Designing a minibinder against a VbhA domain protein

The target is an antitoxin VbhA domain-containing protein from Eubacteriales.

Target sequence: MIGISQNTKLEIAVEIMAAKIAKTSKEGYTINDEKMQQLIKERNEMYIGNEDIINKIIKEYGSEIKRDYNNI

Starting minibinder: SEEEKRDAIGLIASIISYIVRRYNVSPEQADEIAQIFKELVNLSVKQLEELMKELPEYFDMSIEEIISKLKSRIKALREQQ

Co-folded model of the target and the binder:
Amino acid sequence: MIGISQNTKLEIAVEIMAAKIAKTSKEGYTINDEKMQQLIKERNEMYIGNEDIINKIIKEYGSEIKRDYNNI
Amino acid sequence: SEEEKRDAIGLIASIISYIVRRYNVSPEQADEIAQIFKELVNLSVKQLEELMKELPEYFDMSIEEIISKLKSRIKALREQQ
Repeated sequence: MIGISQNTKLEIAVEIMAAKIAKTSKEGYTINDEKMQQLIKERNEMYIGNEDIINKIIKEYGSEIKRDYNNI
Repeated sequence: SEEEKRDAIGLIASIISYIVRRYNVSPEQADEIAQIFKELVNLSVKQLEELMKELPEYFDMSIEEIISKLKSRIKALREQQ
């Protein structure tokens, strides 16, 4: 059952991406690191409406954030 | 470049927004945060990188400390120009 509109998906993805970027920054990565550059690229794709990237962010990074919450 | 600068500002704003979303910020605090984001455009890419390296320290600060520290750091970085 699909209960989430595309705008709601974007709002969720924005929050998850902010958490992923913040965690990556806390691990010591900066804008010059390849890991952070990948997140920049995905963030830019998210904002132009790339649904595949939005879905990836929610599924993949959302799972990471939930797992890290349980390990804190 | 302007693209690098926009990317750096976007990263900083994402990190700060994540940190502060856990608080009930007042309308005055929200205005202060918005002004901080506007002032990021006055920093160079190198200065934005320096600010970004400092953001992990903000994780355990109160909202008042975060706002005060950001204002102080942006002012100090601009004075290096």

All structures and outcomes here are computed predictions, and none has been measured.

1. Q: Is the binder replacement Glu49 to Gln a gain, a loss or neutral for binding? A: A predicted loss, so the starting design remains the incumbent. Glu49, on the binder's third helix, rests against target Ile31 and hydrogen bonds to target Asn32. Gln keeps the packing but drops the bond, and binder Pro56 loses touch with target Lys26. The charged carboxylate may suit this target loop better than a neutral amide.

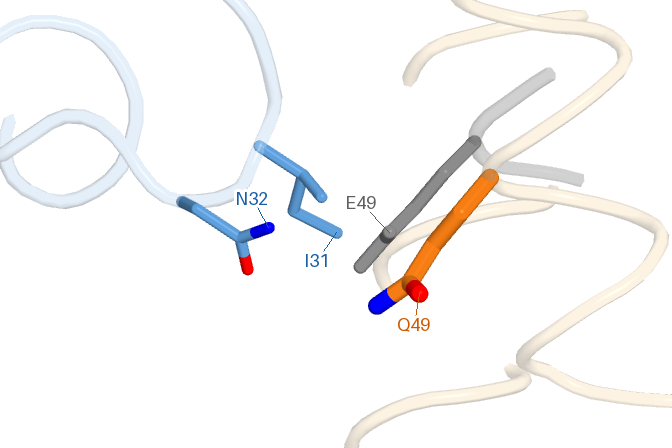
Glu49 to Gln beside target Ile31 and Asn32, with the old side chain gray, the new one orange and target residues blue. Throughout, dashed lines are the polar contacts of just the one model drawn; the description keeps to bonds found in a majority of the models.

2. Q: Would Tyr18 to Phe disrupt binding? A: Yes, predicted binding weakens, and Tyr stays. From the binder's first helix, Tyr18 lies across target Ala18, Ala19 and Ala22. Phe covers the same alanines and also reaches target Tyr69, so the contacts do not explain the cost of removing the hydroxyl.

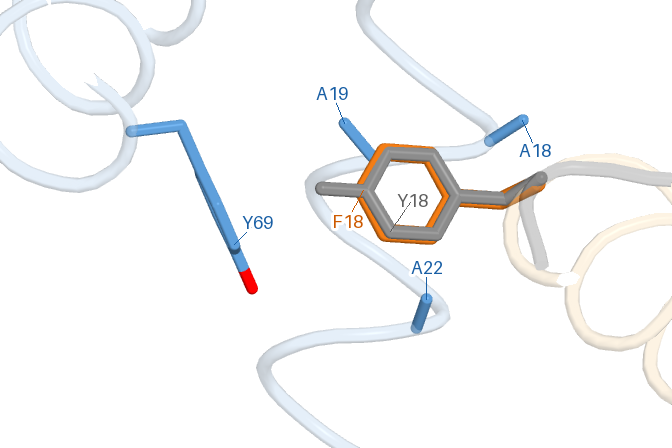
Tyr18 to Phe with target Ala18, Ala19, Ala22 and Tyr69.

3. Q: Does the Tyr18 to Ile variant bind more tightly or more loosely than the incumbent? A: Far more loosely, by prediction, and it is dropped. No reliable bound arrangement emerges. The target's small alanines probably offer a shallow surface that a broad ring can cover and a short, branched side chain cannot.

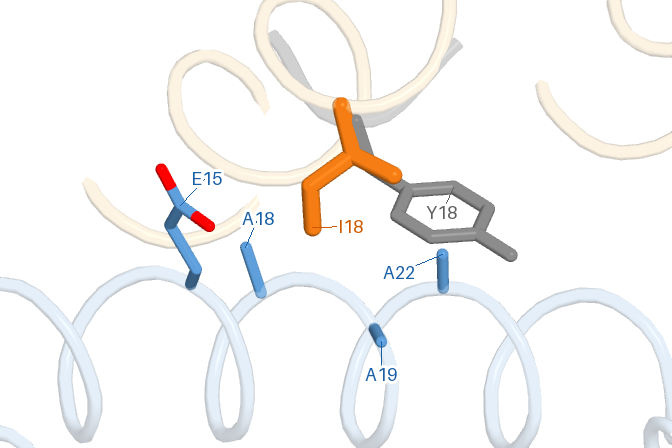
Tyr18 to Ile, overlaid on the incumbent's pose, with target Glu15, Ala18, Ala19 and Ala22.

4. Q: Is binding lower or higher after Leu11 to Phe? A: Much lower in the prediction, so the incumbent stands. Leu11, on the first helix, nestles among target Ile21, Ile31, Met36 and Ile40. With Phe, the binder's placement becomes uncertain, which suggests that a rigid ring fits this hydrophobic patch poorly.

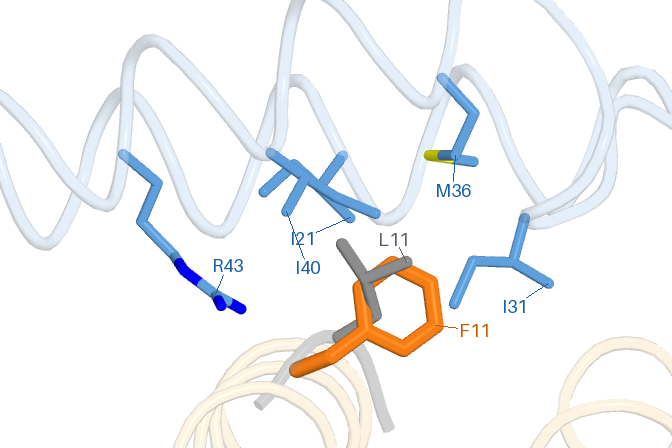
Leu11 to Phe among target Ile21, Ile31, Met36, Ile40 and Arg43.

5. Q: If we change Ala8 to Arg, do we lose affinity? A: Yes, computed affinity falls sharply, and the replacement is discarded. Ala8, on the first helix, only grazes target Ile31, and the Arg variant cannot be placed with confidence. A long, charged side chain may be hard to accommodate beside that nonpolar neighbor.

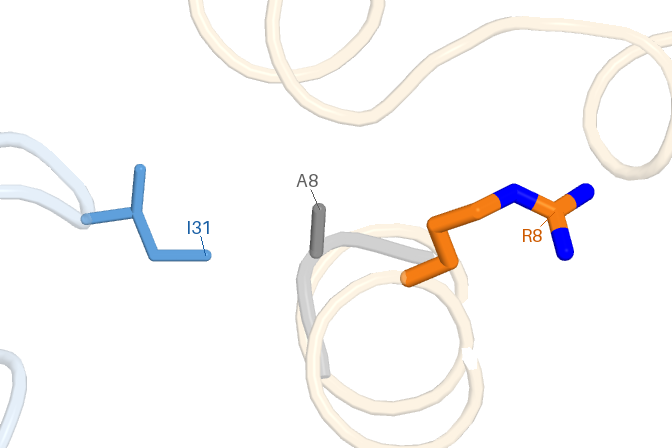
Ala8 to Arg, overlaid on the incumbent's pose, beside target Ile31.

6. Q: Is the Asp7 to Ser variant a poorer binder than the incumbent? A: Yes, it is predicted to be far poorer, and it is set aside. Asp7, early in the first helix, leans on target Ile40, while the Ser variant has no dependable pose. Ser may be too short to reach the target from here.

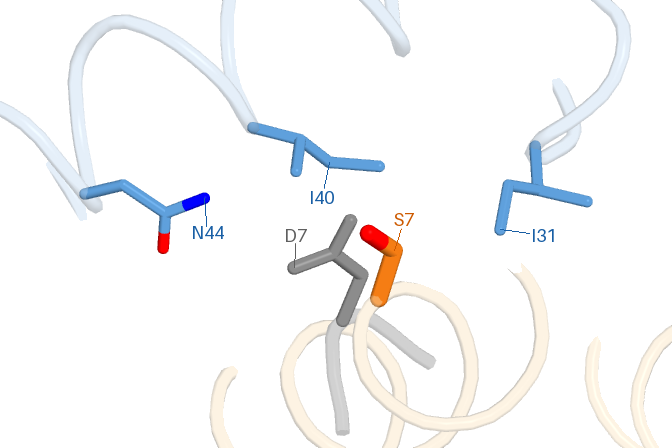
Asp7 to Ser with target Ile31, Ile40 and Asn44.

7. Q: Does Ser62 to Glu count as a gain, a loss or neutral? A: A predicted gain, and the variant becomes the incumbent. Position 62 lies in a binder loop, where neither residue makes lasting contact with the target, so the contacts leave this result unexplained. An effect of the added charge at a distance is one possibility.

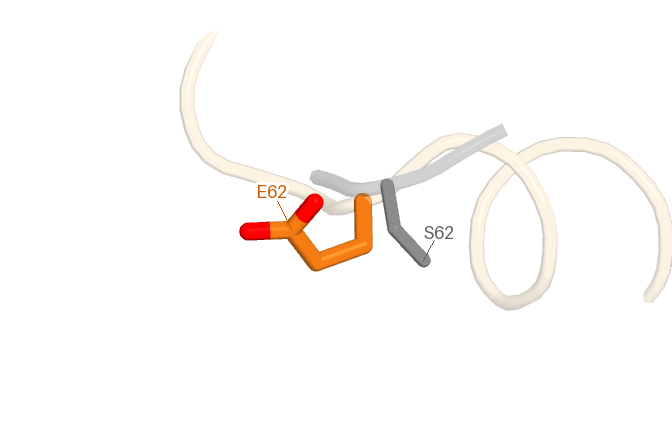
Ser62 to Glu, with no target residue near enough to draw.

8. Q: Would Asp7 to Asn disrupt binding? A: No, modelled binding looks undisturbed, and the incumbent is retained. In that design, binder Asp7 touches target Ile40 and also hydrogen bonds to target Asn44. The similarly sized Asn keeps only the packing, suggesting that neither the charge nor that bond is essential.

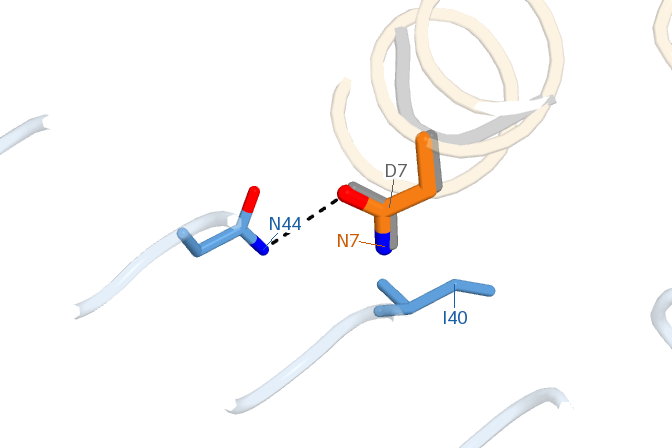
Asp7 to Asn with target Ile40 and Asn44.

9. Q: Does Arg21 to Gln make binding tighter or looser? A: Neither; the variant is expected to bind about as well, and Arg stays. Arg21, on the first helix, lies against target Glu15 and forms a salt bridge with it, whereas Gln makes no persistent contact. The bridge seems to add little, perhaps because water competes for both charges.

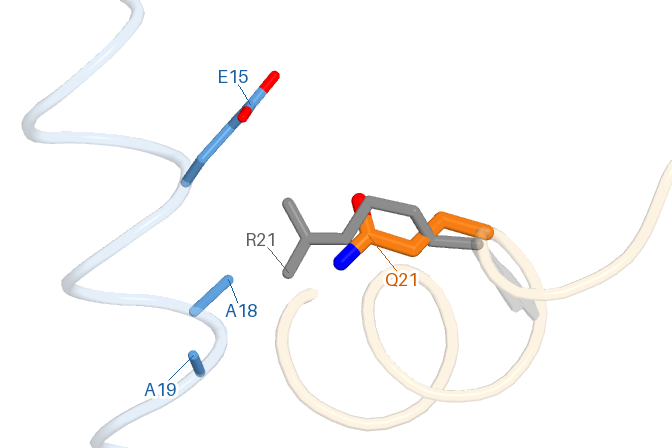
Arg21 to Gln with target Glu15, Ala18 and Ala19.

10. Q: Is binding lower or higher after Ala8 to Ser? A: Predicted binding is much lower, and the incumbent holds. The light touch of binder Ala8 on target Ile31 gives way to an uncertain pose. Since little Ser fails as big Arg does, polarity is a likelier shared problem than size.

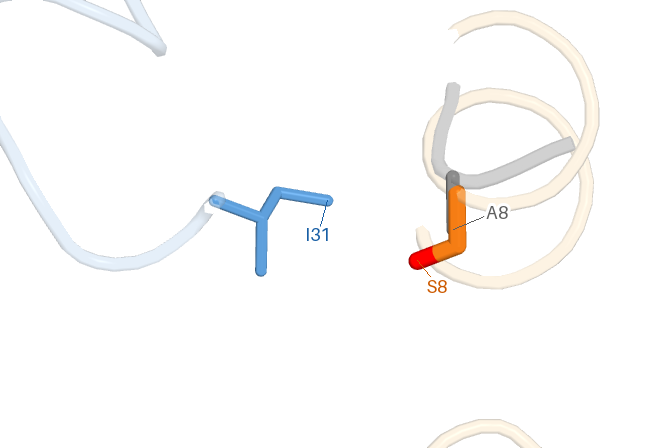
Ala8 to Ser beside target Ile31.

11. Q: If we change Leu11 to Met, do we lose affinity? A: No, predicted affinity rises, and Met11 joins Glu62 in the incumbent. Met keeps the contacts with target Ile21, Met36 and Ile40 but gives up Ile31, and binder Met52 parts from target Thr30. Those losses do not explain a gain, though a flexible, unbranched chain may settle into the patch more comfortably.

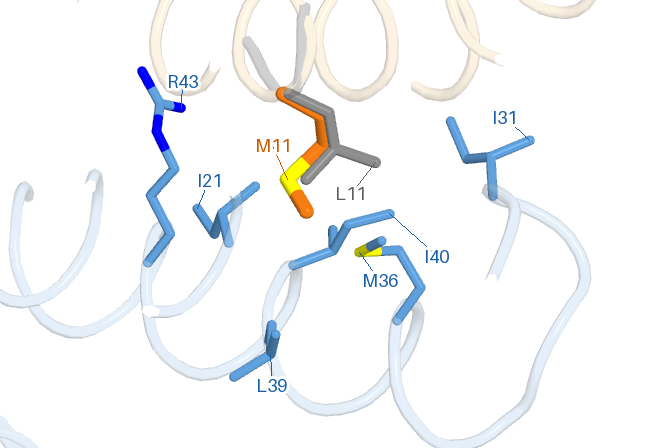
Leu11 to Met among target Ile21, Ile31, Met36, Leu39, Ile40 and Arg43.

12. Q: Is the Glu49 to Met variant a poorer binder than the incumbent? A: Yes, far poorer as modelled, so Glu stays. Both side chains touch target Ile31, but contacts shift elsewhere. Binder Met11 trades target Ile21 for Ile31, binder Tyr18 loses target Ala18, and binder Met52 loses target Met36. The incumbent already lacks the bond to target Asn32, so Glu may matter more for how the whole binder is seated.

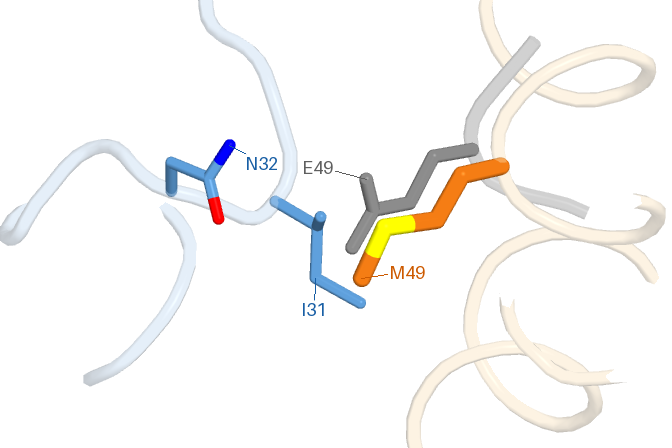
Glu49 to Met with target Ile31 and Asn32.

13. Q: Taken together, are Asp7 to Asn and Ala8 to Val a gain, a loss or neutral? A: A computed gain, and both enter the incumbent. Binder Asn7 touches target Ile40 and hydrogen bonds to target Asn44, just as Asp does. Binder Val8 turns a glancing touch on target Ile31 into proper packing. That hydrophobic contact is a plausible contributor, but Val is never tried alone and step 8 tests Asn in a different background, so the credit belongs to the pair.

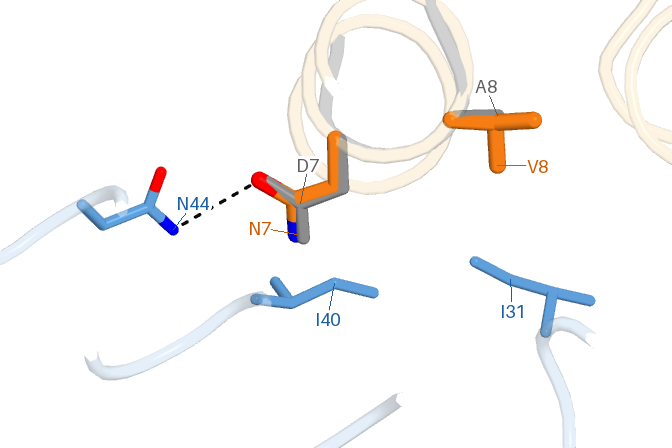
Asp7 to Asn and Ala8 to Val with target Ile31, Ile40 and Asn44.

14. Q: Would Tyr18 to Trp disrupt binding? A: Yes, binding is predicted to weaken, and Tyr is kept. Like Phe, Trp still covers target Ala18, Ala19 and Ala22 and adds target Tyr69. Again the extra contact brings no net benefit, hinting that the particular shape or hydroxyl of Tyr matters.

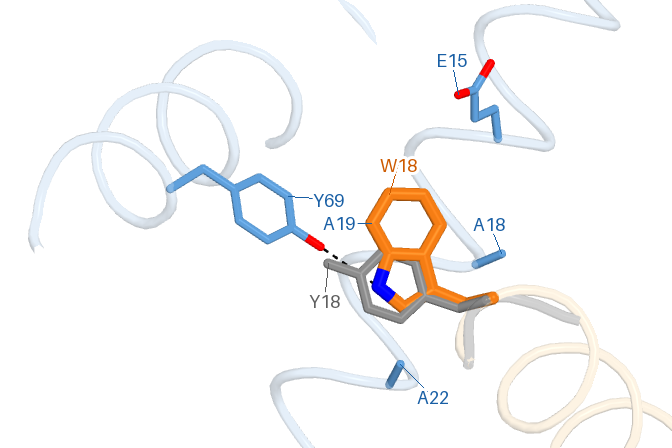
Tyr18 to Trp with target Glu15, Ala18, Ala19, Ala22 and Tyr69.

15. Q: Does the Tyr18 to Leu variant hold the target more tightly or more loosely? A: Far more loosely in the prediction, leaving the incumbent unchanged. Where Tyr spans the target's alanines, Leu yields no trustworthy arrangement. This echoes Ile and suggests that hydrophobicity cannot stand in for a flat ring.

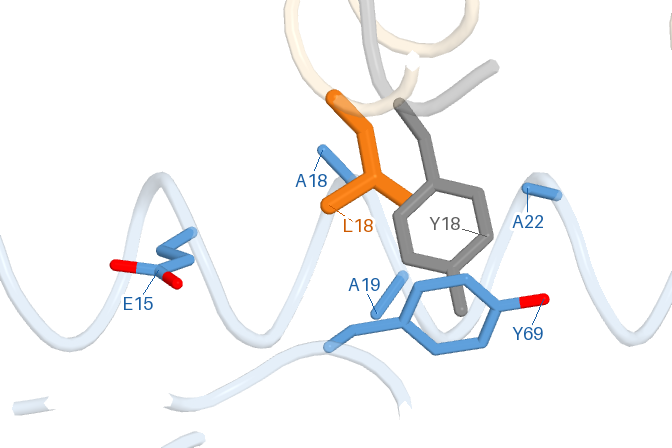
Tyr18 to Leu with target Glu15, Ala18, Ala19, Ala22 and Tyr69.

16. Q: Is binding lower or higher after Met11 to Leu? A: Modelled binding is much lower, so Met remains. Both residues meet target Ile21, Met36 and Ile40, and the contacts offer no explanation. The reversal costs more than step 11 gains, possibly because binder Asn7 and Val8, a helical turn away, now leave less room for a branched side chain.

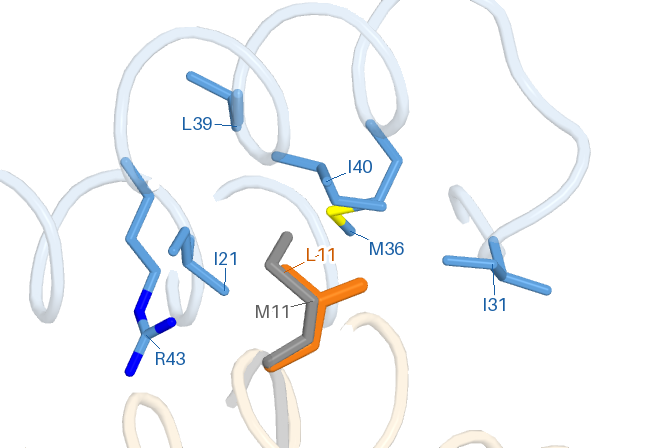
Met11 to Leu among target Ile21, Ile31, Met36, Leu39, Ile40 and Arg43.

The best design is the incumbent from step 13, carrying Asp7 to Asn, Ala8 to Val, Leu11 to Met and Ser62 to Glu. It is predicted to bind far better than the start, with a confidently modelled interface.

Final sequence: SEEEKRNVIGMIASIISYIVRRYNVSPEQADEIAQIFKELVNLSVKQLEELMKELPEYFDMEIEEIISKLKSRIKALREQQ

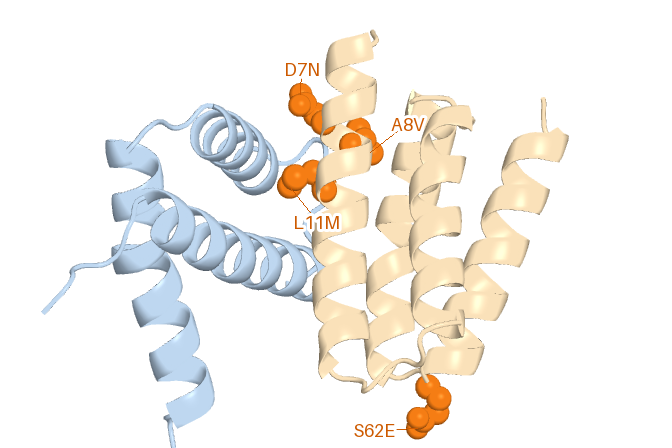
The final complex, with the target pale blue, the binder pale orange and the side chains that differ from the start as orange spheres.

For this target, the predictions favor a largely hydrophobic face on the binder's first helix. Position 18 does best with Tyr over target Ala18, Ala19 and Ala22, and position 11 with flexible Met against target Ile21, Met36 and Ile40. Position 8 suits a compact nonpolar residue beside target Ile31, and position 7 suits Asn or Asp near target Ile40 and Asn44, with Asn7 and Val8 the best pairing tried. On the third helix, Glu is preferred at 49. Glu also helps at loop position 62, while the salt bridge from binder Arg21 appears dispensable.

The rest of the modelled interface is untested. Binder Ser14 and Ile15 sit against the target helix around Ile21, with Ser14 hydrogen bonding to target Arg43. Binder Met52 meets target Ile31 and Met36, binder Lys53 meets target Thr30, and binder Pro56 and Phe59 meet target Lys26.

The predictions weigh most heavily against Ile or Leu at binder position 18, Arg or Ser at 8, Ser at 7, Met at 49, and Phe or a return to Leu at 11. Phe or Trp at 18 and Gln at 49 cost less, but even these close chemical relatives lower predicted binding.